# Mutating a minibinder against a bacterial pyridoxamine 5'-phosphate oxidase N-terminal domain-containing protein

The binder covered a patch of exposed, largely nonpolar β-strand on this protein, rimmed by loops and short helical stretches bearing charged side chains.

Target: MSKYENAMKLMEERCGNGKEEVIALGTIALSLSAAGNPRPAVRMVCAYYEDGVFYVSTDAKKNKMLQIEKNNEVSVCGLDWYALQGTAENLGWVKDEKNAEIRSKFKKIFNWFDEVGDEDNPNSIVLRISLTEGTIIDNERKYGEYQYEVDFINKTAK

Starting binder (64 residues): MEEIKEEYRLLVRALKDFGLNKLARVFDVVLEANINDIDILQDDIAALRKVVASELKKEEEEAK

Backbone model:
């Protein structure tokens, strides 16, 4: 098994396979800091992970969606074992035919989705976060490595 | 508002009651960091509500 394959196994085992994951989602704010500098914004969201992608059910009118529209570079951090970079895309209304498979996953994975997903609202959208690179930590060294520096685009790790 | 902060704290206590102590600590820190940004605070509390709802459903399924 390559280091990349082992890193992907860790991601699937720990946050994939139909599990609800809580992530810190970092975006680039539209407004500057008090000192006049570009700045990040971060909030917690629920997501599911599949094959290098986090999927989120959210509202198109939220500040994070306006921020992503302007600059789609995002960061994703789990509790204490990964810090990743990615690009985010608004895939549109959750009930759009093109999103049917993801919507099915939302219903299956998120116990709350039928109650609070607000899926008949056109502003209830699918946010796709495609991972590009980052660091994965394995304190247990399950595959012999403590740390993985992953390139999701070229499918390499070191 | 104060109502949102009060609900937030109750939800964090619920996470602790479920044994999710590390996650509860993260939400405590996030509350202080984002206290002055209502849009972000609303995102954070929505995530809290969802986690608590998921834990409650797990308990219902285990009771069966």
């Amino acid at each position: 098994m390559s280091k990349y394959e082992n890193a992907m196994k860790l991601m699937e085992e720990r946050c994939g396979n139909g599990k609800e994951e809580v992530i810190a989602l970092g975006t680039i704010a539209l407004s500057l800091s008090a000192a006049g500098n570009p700045r990040p914004a971060v909030r917690m969201v629920c997501a599911y992970y599949e094959d290098g992608v986090f999927y989120v059910s959210t509202d198109a009118k939220k500040n994070k969606m306006l921020q992503i529209e302007k600059n789609n570079e995002v960061s994703v951090c789990g509790l204490d074992w990964y810090a990743l970079q990615g690009t985010a895309e608004n895939l549109g209304w959750v009930k759009d035919e093109k999103n049917a498979e993801i919507r099915s996953k939302f219903k299956k994975i998120f116990n709350w989705f039928d109650e609070v997903g607000d899926e008949d609202n056109p502003n209830s959208i699918v946010l796709r976060i495609s991972l590009t690179e980052g660091t994965i930590i394995d304190n247990e060294r399950k595959y012999g490595e403590y740390q993985y520096e992953v390139d999701f685009i070229n499918k390499t790790a070191k | 508002m104060e109502e949102i902060k009060e609900e937030y704290r109750l939800l964090v206590r619920a996470l602790k009651d479920f044994g999710l102590n590390k996650l509860a600590r993260v939400f405590d820190v996030v509350l202080e960091a984002n206290i002055n940004d209502i849009d972000i605070l609303q995102d954070d509390i929505a995530a809290l509500r969802k986690v608590v709802a998921s834990e409650l459903k797990k308990e219902e399924e285990e009771a069966k």

All structures and outcomes here were computed, not measured in an assay.

The binder's second helix (including positions 22 to 34) and third helix (including 39 to 57) faced the target. Below, mutated residues are always the binder's, and the partners they touch are the target's. Each trial was built on the best design so far, the incumbent.

## Trial 1: valine in place of Ile40, glutamate in place of Lys50

Ile40 lay against Arg43, and Lys50 against Cys46 and Trp112. In silico, affinity fell sharply. Both replacements kept those partners, although the binder's Asp44 stopped leaning on Arg43. The contacts hardly explain so large a drop.

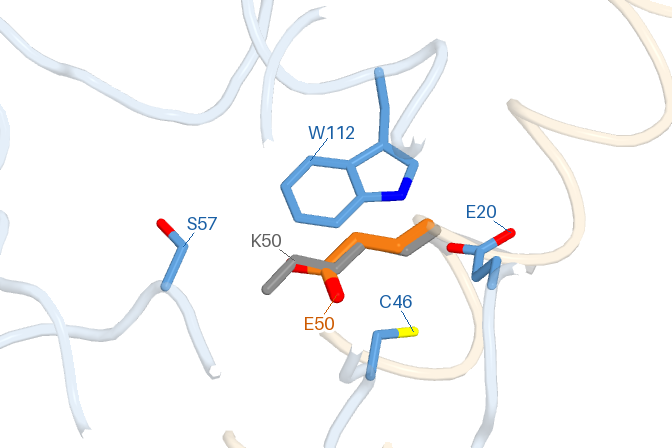
Glutamate (new, orange) in place of Lys50 (old, gray), near the target's Cys46 and Trp112 (blue). The close-ups each come from a single predicted structure, whose polar contacts are dashed; only those that persist from model to model count as bonds in the text.

## Trial 2: glutamine in place of Asp43, arginine in place of Lys50, glutamate in place of Ala53, alanine in place of Ser54

Asp43 formed salt bridges with Arg43, Lys62 and Lys64. Lys50 and, faintly, Ala53 met Trp112, while Ser54 hydrogen-bonded to Glu20. With these mutations, the binder was predicted to fall far behind the incumbent. No reliable complex emerged, perhaps because neutral glutamine cannot form salt bridges.

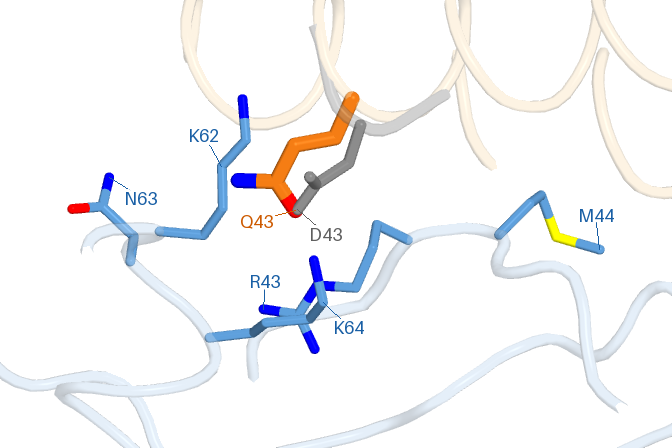
Glutamine in place of Asp43, near the target's Arg43, Lys62 and Lys64.

## Trial 3: proline in place of Lys22, valine in place of Phe27, threonine in place of Ile40, histidine in place of Asp43

Lys22 touched Leu79 and paired with Asp80, Phe27 covered Val22 and Met44, and Ile40 and Asp43 met Arg43. Compared with the incumbent, predicted affinity was greatly reduced. Placement became uncertain; a helix-disrupting proline and the lost negative charge were both suspects.

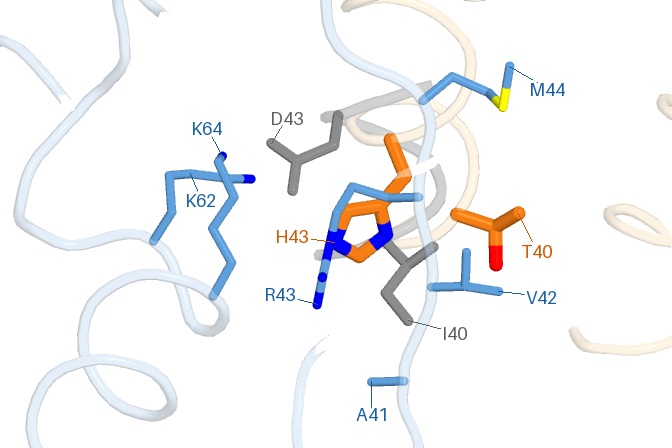
Histidine in place of Asp43 and threonine in place of Ile40, overlaid on the earlier pose near the target's Arg43.

## Trial 4: methionine in place of Leu23, threonine in place of Asp43, serine in place of Ala47, methionine in place of Lys50

Leu23 touched Val22, Asp43 the basic cluster, Ala47 Met44 and Val45, and Lys50 Cys46 and Trp112. The computed call was that binding went far down. The model could not settle the complex, possibly again for want of the aspartate.

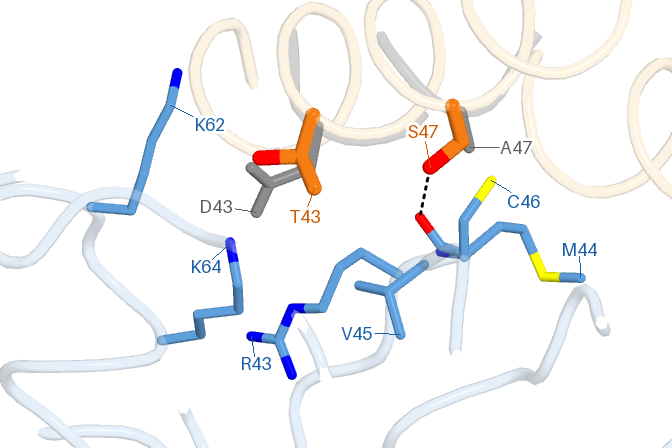
Threonine in place of Asp43 and serine in place of Ala47, near the target's Arg43 and Met44.

## Trial 5: asparagine in place of Asp39, isoleucine in place of Ala47

Asp39 formed a salt bridge with Lys62 and hydrogen-bonded to the backbone there and at Asn63. Ala47 sat against Met44 and Val45. In silico, affinity dropped steeply. Docking was unreliable, perhaps through lost charge or crowding of the strand.

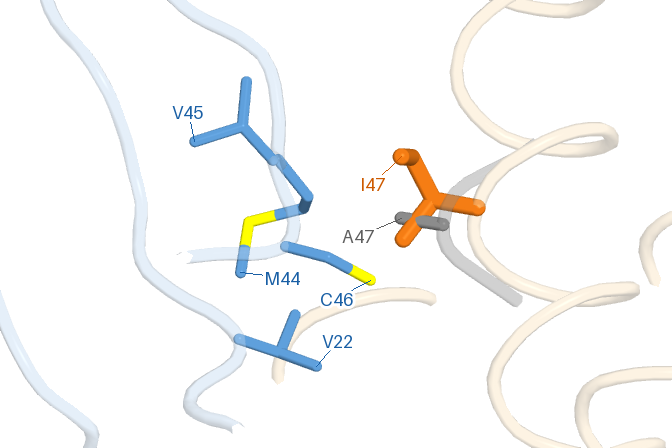
Isoleucine in place of Ala47, near the target's Met44 and Val45.

## Trial 6: alanine in place of Phe27, methionine in place of Ile40, glutamate in place of Asp43, aspartate in place of Ala53

Phe27 covered Val22 and Met44, Ile40 and Asp43 met Arg43, and Ala53 grazed Trp112. Carrying these mutations, the binder was expected to trail the incumbent badly. No trustworthy pose remained; removing the aromatic ring may have exposed nonpolar surface.

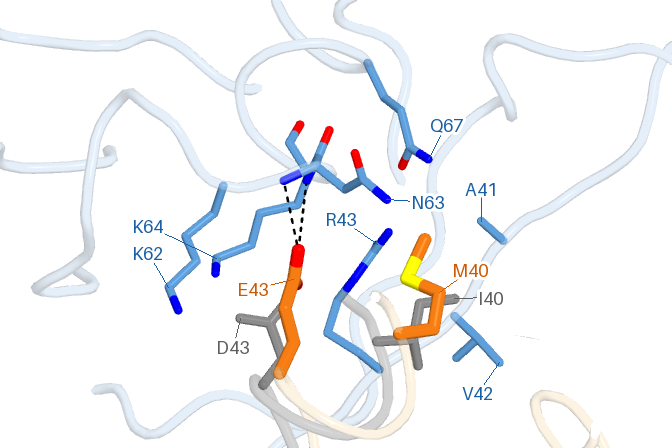
Glutamate in place of Asp43 and methionine in place of Ile40, near the target's Arg43 and Lys62.

## Trial 7: phenylalanine in place of Lys22, glutamate in place of both Asp43 and Asp44, proline in place of Ala53

Lys22 paired with Asp80, both aspartates touched Arg43, Asp44 hydrogen-bonded to the Met44 backbone, and Ala53 brushed Trp112. Against the incumbent, modelled affinity was much weaker. The pose was unresolved; longer acids may have fitted poorly, or proline may have kinked the helix.

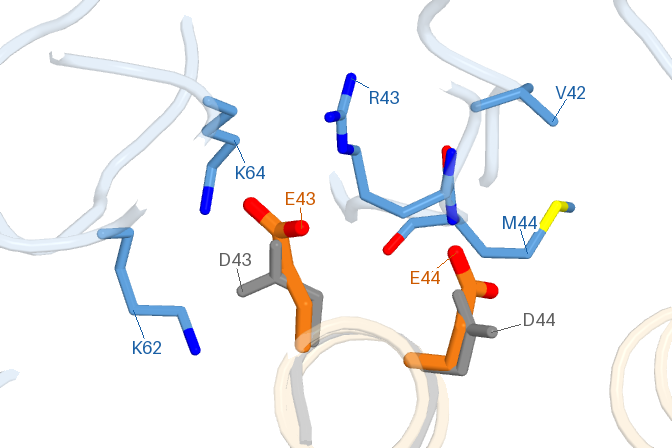
Glutamate in place of Asp43 and Asp44, overlaid on the earlier pose near the target's Arg43 and Met44.

## Trial 8: alanine in place of Leu23, glutamate in place of Asp39, leucine in place of Asp44, arginine in place of Lys50

Leu23 met Val22, Asp39 held Lys62, Asp44 bonded to Met44, and Lys50 lay against Trp112. The predicted verdict was far weaker binding. The binder found no dependable position, perhaps because leucine's side chain cannot hydrogen-bond to the strand.

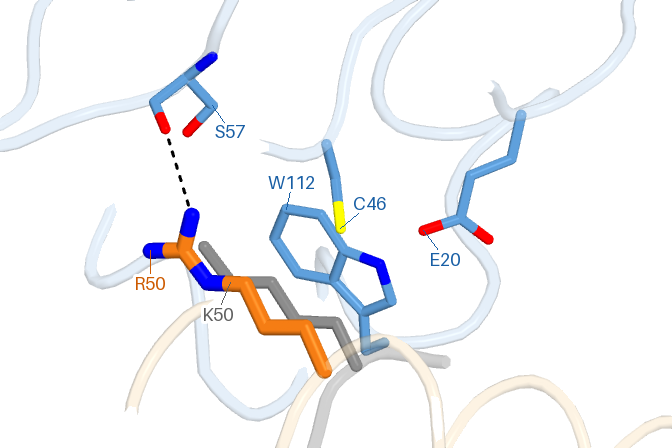
Arginine in place of Lys50, near the target's Cys46 and Trp112.

## Trial 9: alanine in place of Lys22, arginine in place of Asp39, glutamate in place of Asp44, histidine in place of Lys50

These residues had engaged Asp80, Lys62, Met44 and Trp112, respectively. In silico, affinity declined heavily. The interface could not be modelled with confidence; arginine at position 39 might have repelled Lys62.

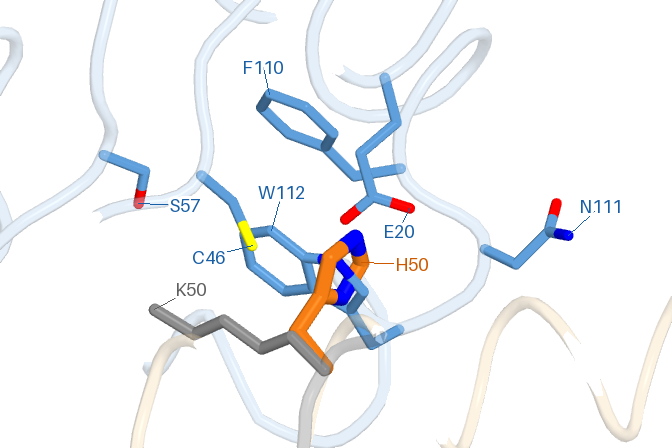
Histidine in place of Lys50, overlaid on the earlier pose near the target's Cys46 and Trp112.

## Trial 10: tyrosine in place of Asp39, glutamate in place of Lys57

Asp39 held Lys62 and Asn63, and Lys57 hydrogen-bonded to the Asn111 backbone. With both mutations, the binder was predicted to underperform the incumbent severely. Its placement was doubtful, plausibly because polar anchors at both ends of the helix had changed.

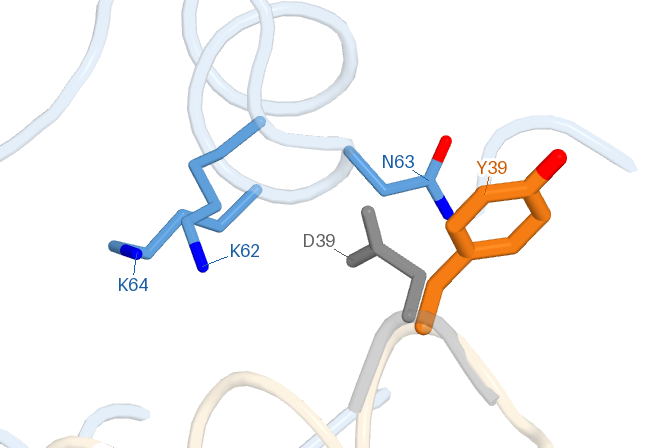
Tyrosine in place of Asp39, near the target's Lys62 and Asn63.

## Trial 11: tryptophan in place of Lys22, glutamine in place of Phe27, methionine in place of Val30, histidine in place of Ser54

Lys22 paired with Asp80, Phe27 and Val30 covered Met44, and Ser54 bonded to Glu20. Relative to the incumbent, computed affinity was far lower. No convincing complex formed; polar glutamine may have been a poor neighbor for Met44.

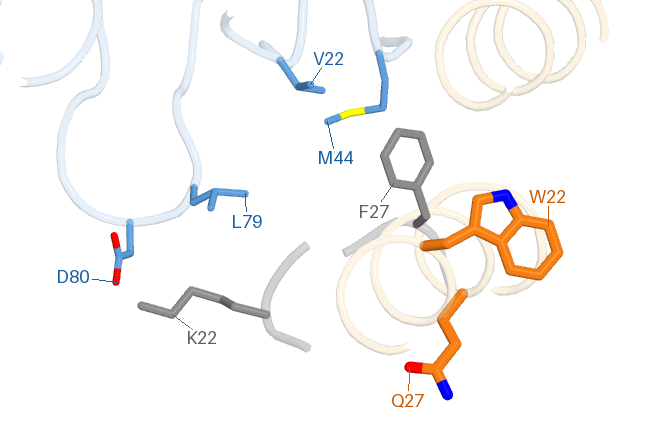
Glutamine in place of Phe27 and tryptophan in place of Lys22, overlaid on the earlier pose near the target's Met44 and Asp80.

## Trial 12: leucine in place of both Val30 and Ala46, threonine in place of Ala47, methionine in place of Lys50

Val30 touched Met44, Ala46 had no consistent partner, Ala47 met Met44 and Val45, and Lys50 met Cys46 and Trp112. The computed call was that binding went up, and this design became the incumbent.

Leu30, Thr47 and Met50 kept their predecessors' partners, while Leu46 still had none. Thr47 added a hydrogen bond to the Met44 backbone. Elsewhere, the binder's Asn34 bonded to the Val42 backbone and its Phe27 left Val22. Threonine probably satisfied an exposed backbone group, and uncharged methionine may have suited the nonpolar patch, but no mutation could be credited alone.

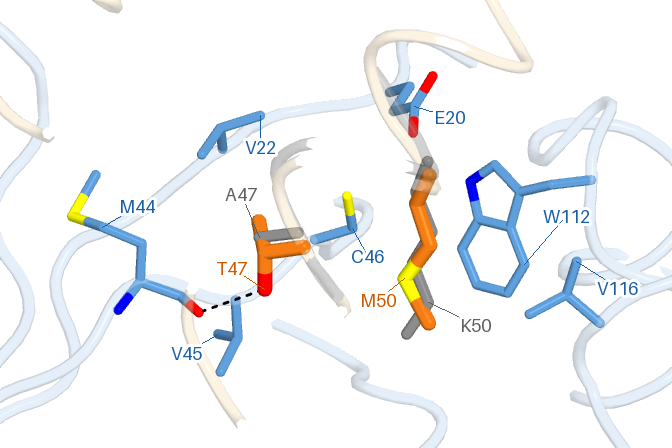
Methionine in place of Lys50 and threonine in place of Ala47, near the target's Met44, Cys46 and Trp112.

## Trial 13: glutamate in place of Asp43, alanine in place of Val51

Asp43 bridged Arg43, Lys62 and Lys64, while Val51 grazed Val22 and Cys46. In silico, affinity fell a long way. Glu43 kept the salt bridges to Arg43 and Lys64, but both it and the binder's Asp39 lost theirs to Lys62. Ala51 grazed only Val22. The longer acid may have upset the network around Lys62.

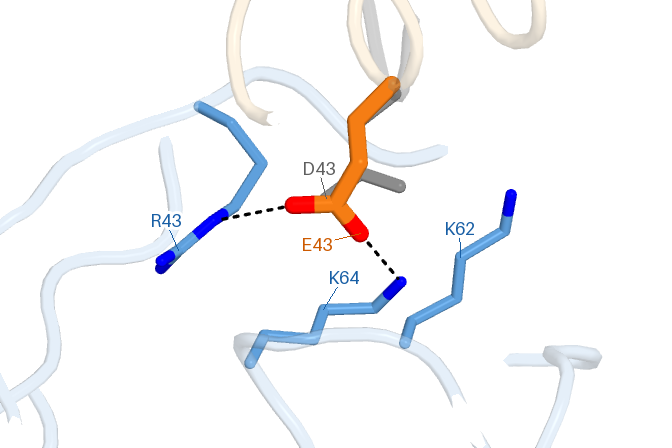
Glutamate in place of Asp43, near the target's Arg43, Lys62 and Lys64.

## Trial 14: methionine in place of Phe27, asparagine in place of Asp39

Phe27 covered Met44, and Asp39 held Lys62 and Asn63. With these mutations, the binder was expected to lag the incumbent. Met27 still reached Met44, but Asn39 merely rested against Asn63, and the binder's Asn34 lost its bond to Val42. The missing charge was a likely contributor.

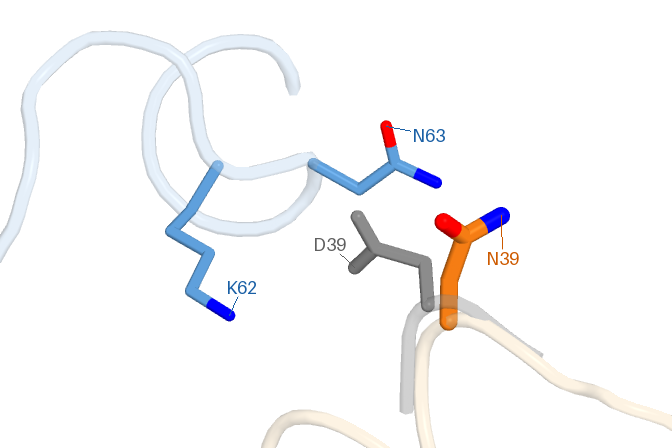
Asparagine in place of Asp39, near the target's Lys62 and Asn63.

## Trial 15: alanine in place of Lys22, glutamate in place of Asp43

Lys22 met Leu79 and Asp80, and Asp43 bridged the basic cluster. Compared with the incumbent, predicted affinity was reduced. Ala22 only brushed Leu79, and the Lys62 salt bridges vanished as in trial 13. That repetition suggested that length mattered at position 43, as well as charge.

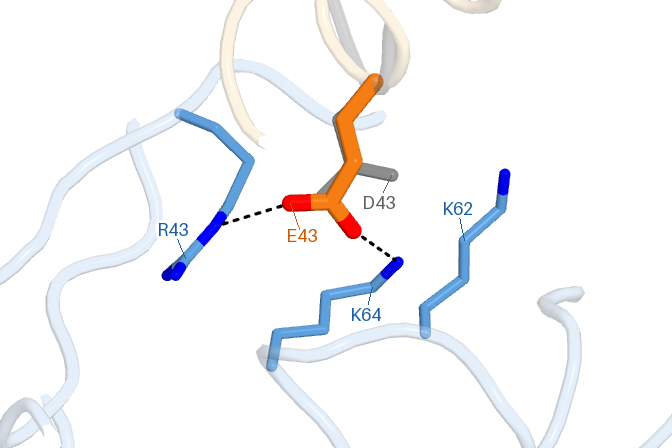
Glutamate in place of Asp43, beside the target's Arg43, Lys62 and Lys64.

## Trial 16: glutamine in place of Glu7, isoleucine in place of Ala53

Glu7, in the first helix, had no lasting target contact, and Ala53 only skimmed Trp112. The modelled verdict was stronger binding, so both mutations were carried forward. Ile53 settled against Trp112, the binder's Leu46 reached Val116, and Gln7 stayed out of contact. Better nonpolar coverage was the likely reason, although isoleucine was not tested alone.

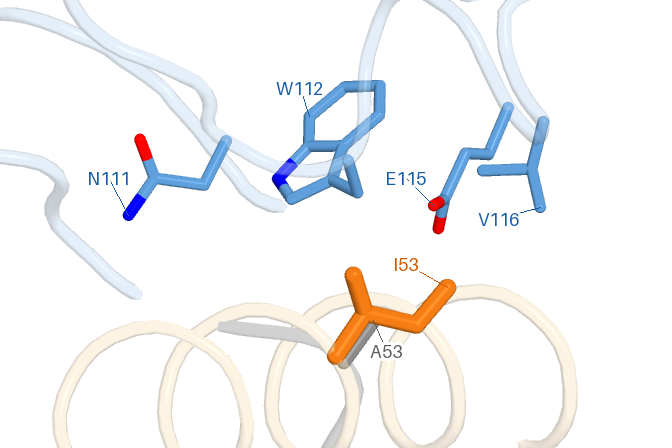
Isoleucine in place of Ala53, near the target's Trp112 and Val116.

## Trial 17: asparagine in place of Lys22, threonine in place of Asp44, isoleucine in place of Thr47, glutamine in place of Val51

Lys22 paired with Asp80, Asp44 and Thr47 bonded to the Met44 backbone, and Val51 grazed Val22. In silico, affinity dropped sharply. Asn22 and Thr44 lost contact, and Ile47 lay against Val45 and Cys46. Gln51 gained a hydrogen bond to Glu20, which apparently could not offset losing those to the strand.

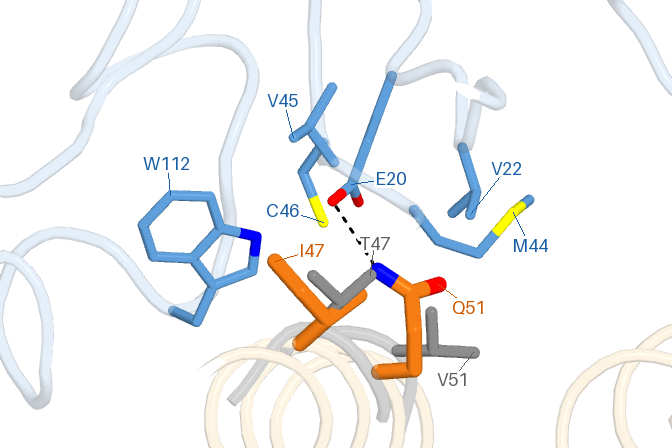
Isoleucine in place of Thr47 and glutamine in place of Val51, near the target's Glu20, Met44 and Val45.

## Trial 18: glycine in place of both Leu23 and Ser54, tryptophan in place of Leu30, asparagine in place of Asp39

Leu23 touched Val22, Leu30 covered Met44, Asp39 held Lys62, and Ser54 bonded to Glu20. With this set, the binder was predicted to fall well short of the incumbent. Trp30 spread across Val42 and Met44, but the Val22, Lys62 and Glu20 contacts at the other positions disappeared. The glycines may also have loosened the helices.

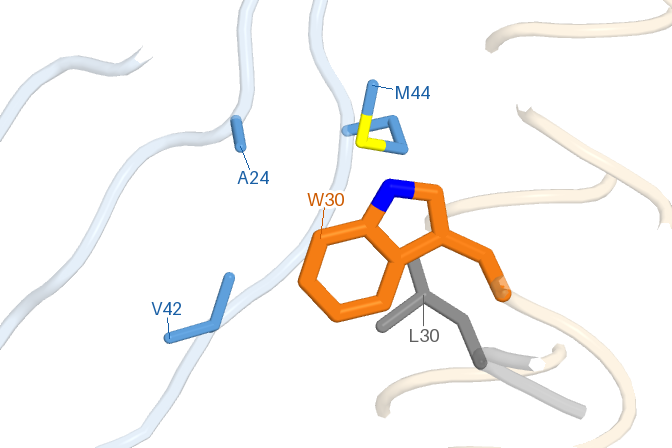
Tryptophan in place of Leu30, near the target's Val42 and Met44.

## Trial 19: histidine in place of Asp39, aspartate in place of Gln42, tyrosine in place of Asp43, phenylalanine in place of Thr47

Asp39 and Asp43 paired with Lys62, which Gln42 grazed, and Thr47 bonded to Met44. Against the incumbent, computed affinity was greatly reduced. No credible pose survived, probably because bulky rings replaced compact polar anchors.

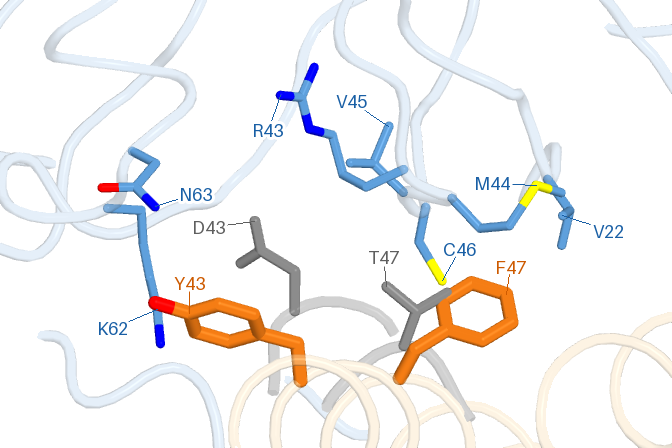
Phenylalanine in place of Thr47 and tyrosine in place of Asp43, near the target's Arg43, Met44 and Lys62.

## The final design

The best design came from trial 16 and retained the mutations of trial 12, giving Gln7, Leu30, Leu46, Thr47, Met50 and Ile53. Its interface was confidently modelled, and it was predicted to bind far better than the start.

Final binder: MEEIKEQYRLLVRALKDFGLNKLARVFDVLLEANINDIDILQDDILTLRMVVISELKKEEEEAK

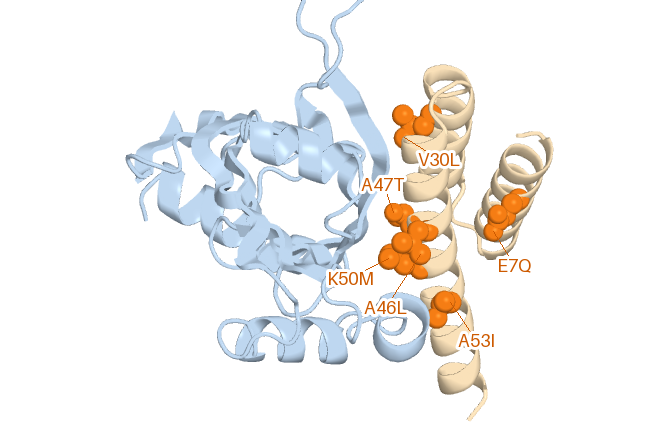
The final complex, with the target pale blue, the binder pale orange and the mutated side chains as orange spheres.

## What this target wants

The predictions favored short acids, the binder's Asp39 and Asp43, facing the target's Lys62 and Lys64. Along the strand, they favored compact polar side chains: Asp44 and Thr47 bonding to the target's Met44 backbone, and Asn34 to that of Val42.

Nonpolar coverage was favored elsewhere, with the binder's Leu23 on the target's Val22, its Val26, Phe27 and Leu30 over Met44, and its Leu46, Met50 and Ile53 across the patch of Cys46, Trp112 and Val116. At the rim, the binder's Lys22, Ser54 and Lys57 supplied polar partners for the target's Asp80, Glu20 and Asn111/Glu115, respectively.

The predictions argued against neutralizing or lengthening the interface aspartates, placing bulky nonpolar groups at position 47, and putting proline or glycine in the contact helices. Because mutations always came in groups, each of these preferences remains an inference.